Scientist: The target is a gene transfer agent family protein from Sphingomonadaceae.

Target sequence: MHTNPHQSRSAVLENVFVHDGYFRLALRIGELITLQEKTGVGPYVLANRIVHGEWRVTDITETVRLALIGGGMGEQQAYDLVTRAITPGNLMTYAGLAGEALFAAIMGVDDEQPEAIDGEGDEDPFPQTPVD

Starting binder: MVEKMFELAKNGEFDKLQEYILDNPELLQFPSTQLYDPESDIAIFISVRLKRVFVVDPKGKIHVLKLER

Colleague: All structures and binding outcomes here are computed, not measured.

Scientist: What does Gln34Leu + Arg52Lys do to the binder?

Colleague: Predicted binding is about the same, so the start remains the working design. Gln34 hydrogen-bonds to the target's Met92 backbone; leucine trades that bond and contact with Ala95 and Gly96 for nonpolar contact with Val51. Lys52 forms a salt bridge with the target's Asp110. The pose shifts, and gains and losses may cancel.

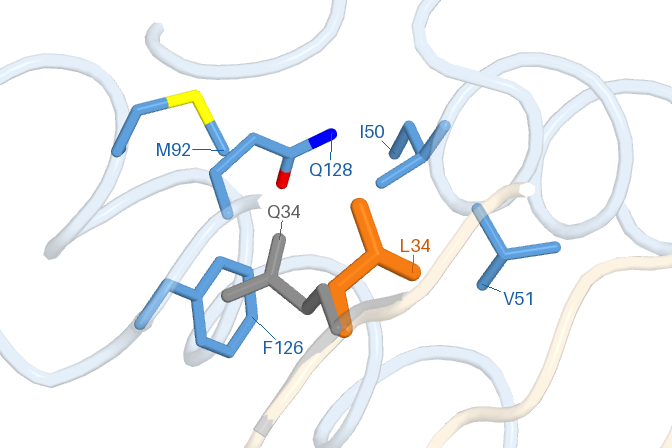
Gln34Leu near the target's Val51 and Met92, with the old side chain gray, the new one orange and target residues blue. Each close-up shows one of several predicted models, with close polar atoms joined by dashes; a bond that most other predictions lack is treated as absent in the text.

Scientist: And Glu13Phe + Leu50Ala?

Colleague: That is predicted to bind worse. Binder position 13 has no steady target contact either way. Loop residue Leu50 rests against the target's Glu100 and Val109, while alanine reaches only Val109. The shorter side chain may explain the shifted pose, which also loses Gln34's hydrogen bond.

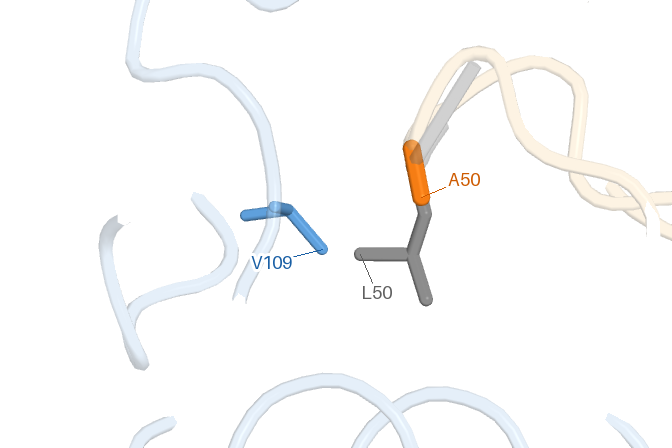
Leu50Ala beside the target's Val109.

Scientist: What about Asp15Ile + Val56Asp?

Colleague: The modelled interface deteriorates. Position 15 stays out of contact. On the binder's third strand, Val56 covers the target's Val51 and His52. Aspartate hydrogen-bonds to His52 but leaves Val51, and the binder's Asp41 loses its backbone bond to His52. This nonpolar spot probably suits a charge poorly.

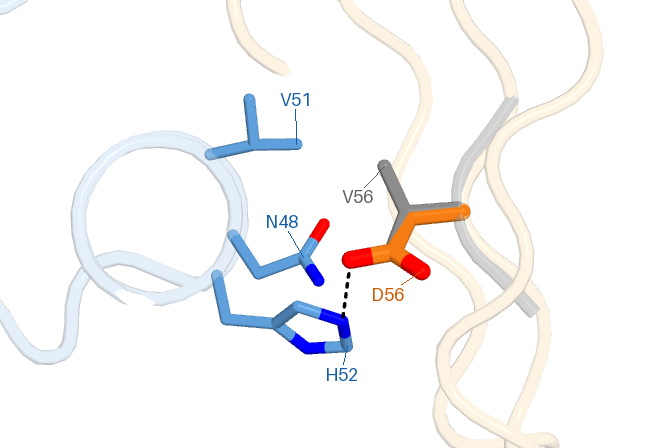
Val56Asp with the target's Asn48, Val51 and His52.

Scientist: Phe45Tyr + Phe54Tyr?

Colleague: It is expected to be a weaker binder. On the second strand, Tyr45 gains a hydrogen bond to the target's Gly96 backbone but loses Gly99. Tyr54 keeps the target's Phe103 and Met107. The pose moves, perhaps to accommodate the hydroxyls, though neither edit can be singled out.

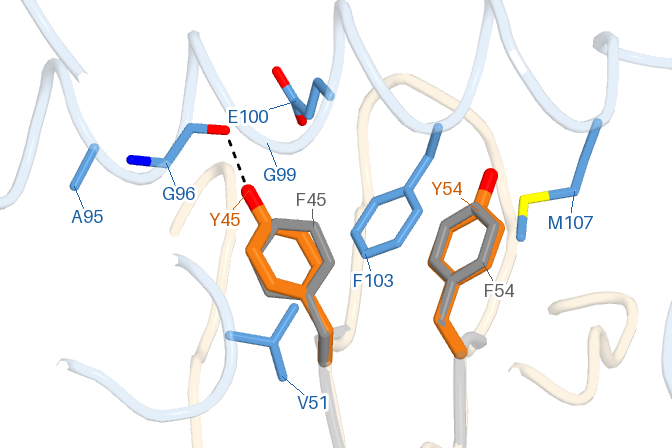
Phe45Tyr + Phe54Tyr around the target's Gly96, Phe103 and Met107.

Scientist: How does Leu50Ser + Lys51Glu fare?

Colleague: Predicted binding is far weaker, with no reliable placement of the binder. Serine removes the nonpolar bulk that meets the target's Val109. Lys51 has no steady contact, but reversing its charge near the target's acidic Asp111 and Glu112 could cause repulsion.

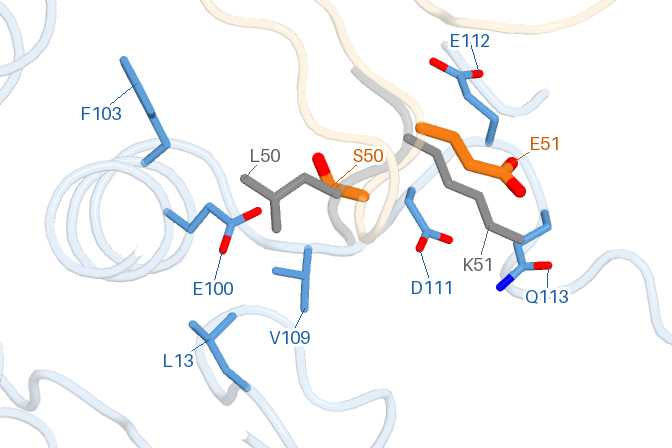
Leu50Ser + Lys51Glu overlaid on the earlier pose, near the target's Val109, Asp111 and Glu112.

Scientist: And Arg49Glu + Leu50Phe?

Colleague: The pair is predicted to be very harmful, leaving the pose uncertain. Loop residue Arg49 lies against the target's Leu13 and Val16 and forms a salt bridge with Glu100. Glutamate would put like charges together there, while phenylalanine may crowd the neighbouring site.

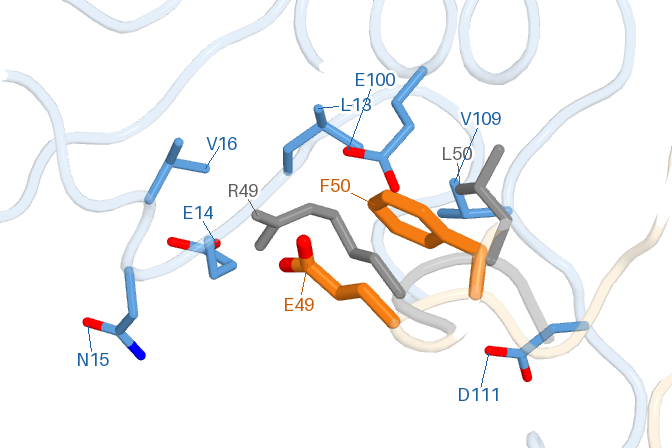
Arg49Glu + Leu50Phe overlaid on the earlier pose, near the target's Leu13, Val16 and Glu100.

Scientist: What happens with Leu50Phe + Leu67Ile?

Colleague: It is predicted to bind much worse, again without a trustworthy pose. Leu67 has no steady target contact and isoleucine is a mild change, so suspicion falls on the rigid ring at position 50.

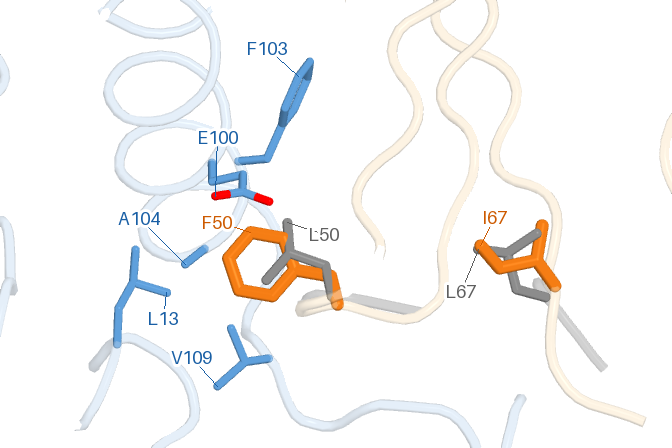
Leu50Phe + Leu67Ile overlaid on the earlier pose, with the target's Glu100, Ala104 and Val109.

Scientist: Leu50Val + Lys51Glu?

Colleague: The modelled interface deteriorates sharply, and no dependable pose emerges. Valine is nonpolar but may be too short to replace leucine against the target's Glu100 and Val109. Lys51Glu also accompanied serine, however, so the charge reversal could explain both results.

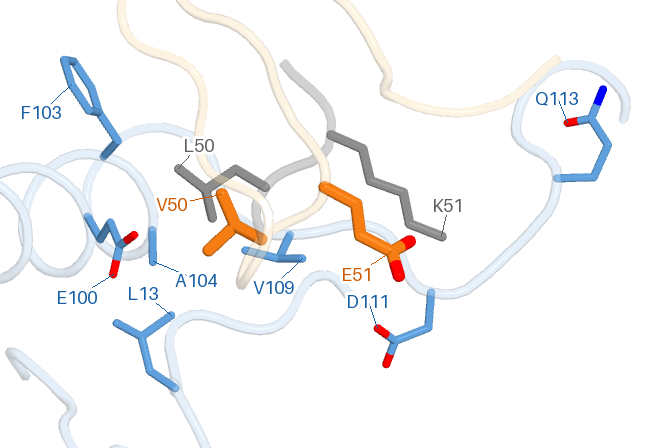
Leu50Val + Lys51Glu near the target's Val109 and Asp111.

Scientist: What about Gln34Leu + Phe54Lys?

Colleague: Expect a far weaker binder, with its placement unresolved. Gln34Leu appeared earlier in a design predicted to be harmless, which points toward Phe54Lys. It would replace a ring lying against the target's hydrophobic Phe103 and Met107 with a charge.

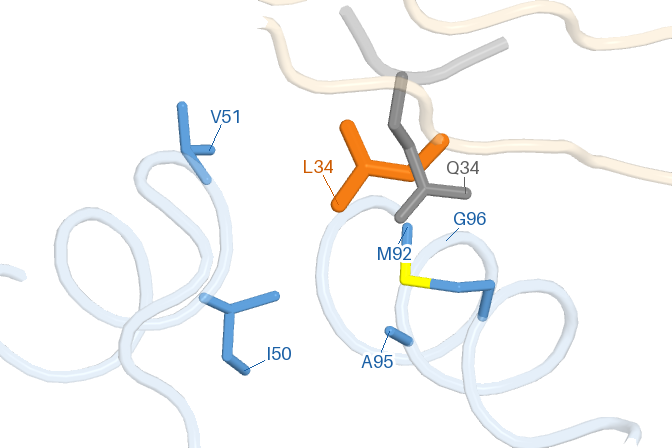
Gln34Leu with the target's Val51, Met92 and Gly96.

Scientist: And Asp15Asn + Leu50Phe?

Colleague: Predicted binding is much weaker, and the pose is again unreliable. Asp15 makes no steady target contact. Leu50Phe gives this result with different partner edits, strengthening the inference that the ring fits badly.

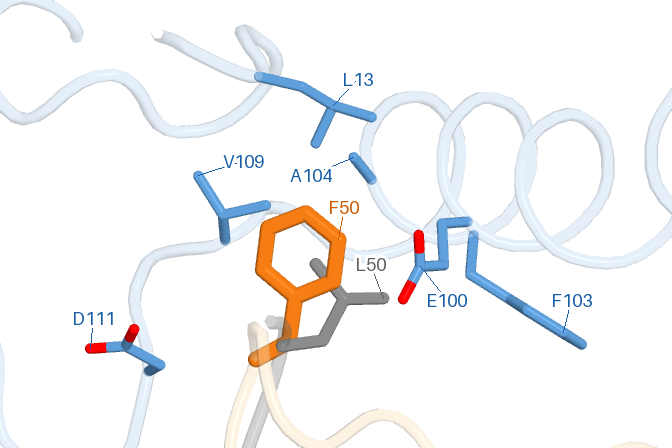
Leu50Phe overlaid on the earlier pose, among the target's Leu13, Glu100 and Val109.

Scientist: How about Phe45Leu + Val64Thr?

Colleague: This is predicted to bind better and becomes the working design. Leu45 keeps the target's Gly99, Glu100 and Phe103 but releases Val51 and Gly96. On the fourth strand, Thr64 only grazes the target's Met107, which valine leaned on. In the shifted pose, the binder's Leu50 gains Leu13 and Ala104, and its Arg52 meets Val109. Smaller leucine may let that loop settle better, though the edits aren't separated.

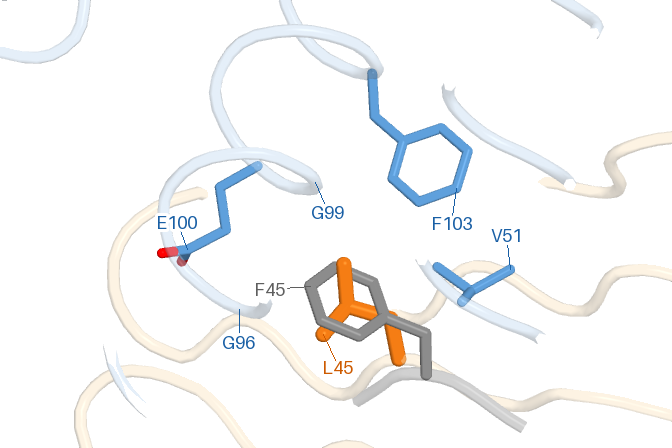
Phe45Leu beside the target's Gly99, Glu100 and Phe103.

Scientist: From there, what does Arg52Lys + Lys66Phe do?

Colleague: It is predicted to be very harmful. Lys52 leaves the target's Val109 and merely brushes Gly108, while position 66 has no steady contact either way. The binder's Gln34 also loses its hydrogen bond and its contact with Gly96. Arg52Lys was tolerated in another setting, and these contacts don't fully explain so large a drop.

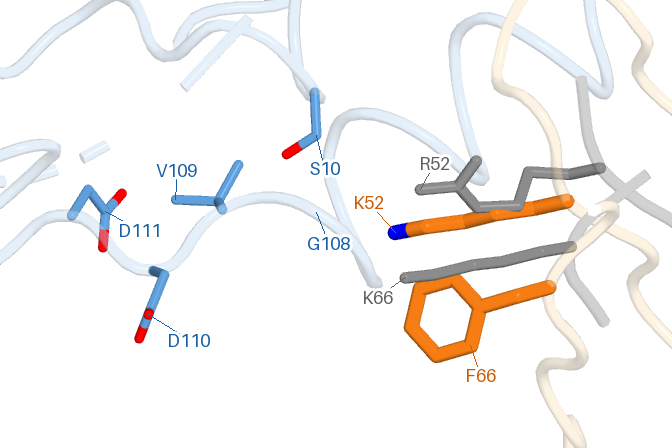
Arg52Lys + Lys66Phe near the target's Gly108, Val109 and Asp110.

Scientist: Ser32Thr + Arg49Lys?

Colleague: The modelled interface deteriorates. On the first strand, Thr32 adds contact with the target's Gly96 and a hydrogen bond to Glu100. Lys49 keeps Leu13 and Val16 but abandons Glu100, bonding to the target's Glu14 backbone and Glu120 instead. Arginine's bridge to Glu100 may matter more than positive charge alone.

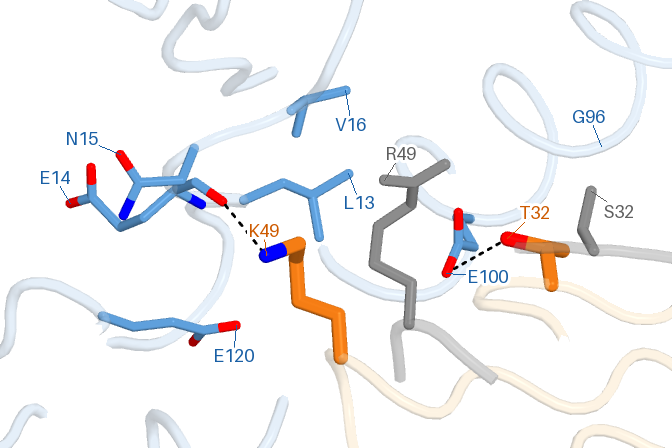
Ser32Thr + Arg49Lys with the target's Glu14, Glu100 and Glu120.

Scientist: And Tyr36Ile + Arg52Tyr?

Colleague: It is expected to be a weaker binder. Ile36 still touches the target's His52, and Tyr52 keeps Val109 while hydrogen-bonding to the target's Arg9. The binder's Thr64 gains Met107 and its Lys66 bridges to Asp110. But Leu45 loses Glu100, Leu50 loses Ala104 and Phe54 loses Met107, and that looser central packing plausibly outweighs the gains.

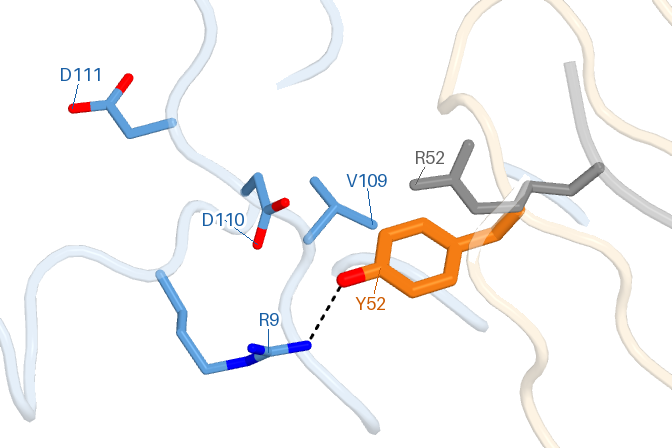
Arg52Tyr near the target's Arg9 and Val109.

Scientist: What about Asp41Phe + Lys66Glu?

Colleague: That is predicted to bind worse. The pose shifts, and Phe41 makes a backbone hydrogen bond to the target's His52, which Asp41 scarcely contacts in the working design. Glu66 has no steady partner. The contacts don't account for the decline.

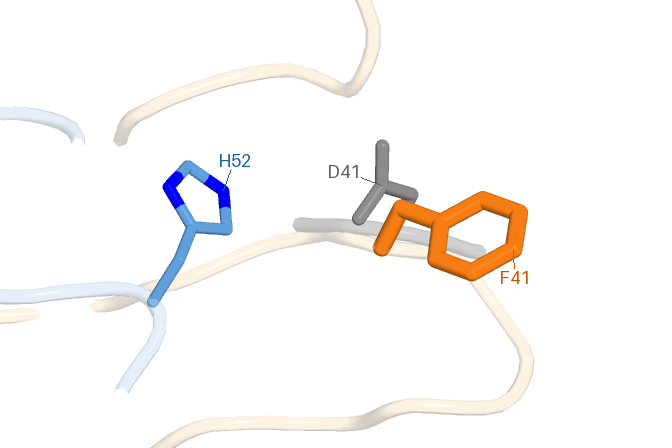
Asp41Phe beside the target's His52.

Scientist: Pro31Asn + Phe54Ser?

Colleague: Predicted binding is far weaker, with no credible pose. Pro31 only skims the target's Glu100, though replacing it could loosen the binder's loop. Serine strips away the ring covering the target's Phe103 and Met107. Like the tyrosine and lysine designs, this suggests position 54 disfavors polarity.

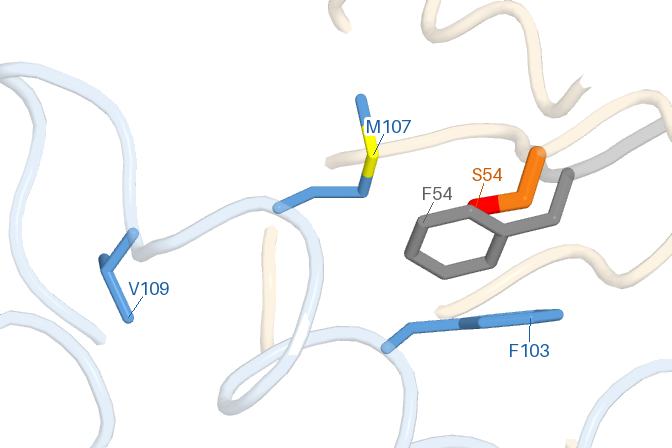
Phe54Ser with the target's Phe103, Met107 and Val109.

Scientist: And Gln34Ile + Lys51Arg?

Colleague: The modelled interface improves, so this becomes the working design. Ile34 gives up the bond to the target's Met92 backbone, keeps Gly96 and gains Val51 and Ala95. The binder's Leu45 regains Val51 while losing Glu100. Arg51 stays positive, without steady contact. Better nonpolar packing is a plausible cause, although leucine at 34 brought no net gain earlier and neither edit is isolated.

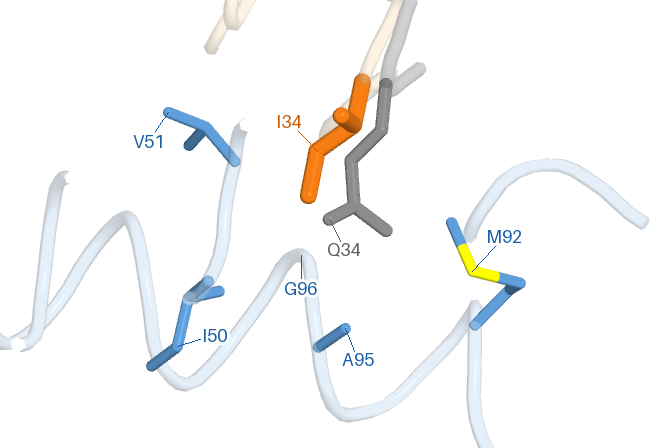
Gln34Ile near the target's Val51, Ala95 and Gly96.

Scientist: Which design is best overall?

Colleague: That one, carrying Gln34Ile + Phe45Leu + Lys51Arg + Val64Thr. It is predicted to bind far better than the start, with a confidently modelled interface.

Final binder: MVEKMFELAKNGEFDKLQEYILDNPELLQFPSTILYDPESDIAILISVRLRRVFVVDPKGKIHTLKLER

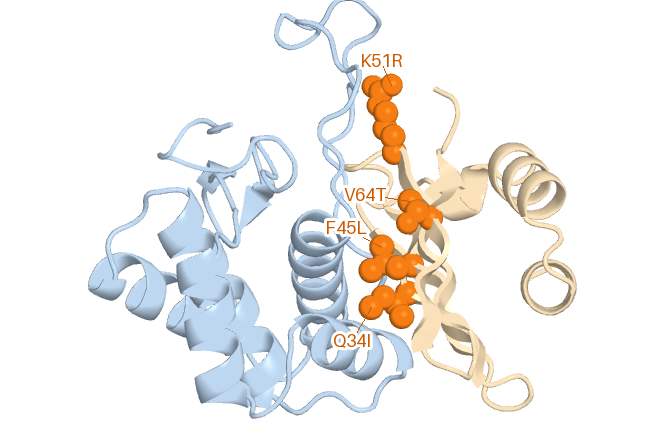
The final complex, with the target pale blue, the binder pale orange and side chains that differ from the start as orange spheres.

Scientist: So what does this target want from a binder?

Colleague: The predictions favor nonpolar side chains across its helices: Ile34, Leu45 and Val56 around the target's Val51, and Phe54 and Ile62 against its Phe103 and Met107. Backbone hydrogen bonds from the binder's Asp41, Gly60 and Ile62 reach the target's His52, Asn48 and Tyr44. The target's Glu100 takes a hydrogen bond from Ser47 and a salt bridge from Arg49, while Leu50 fits among its Leu13, Ala104 and Val109.

They disfavor a larger, smaller or polar residue at binder position 50, replacing Arg49, added polarity at 45, 54 or 56, and possibly a negative charge at 51. Since the edits come in pairs, each of these preferences remains an inference.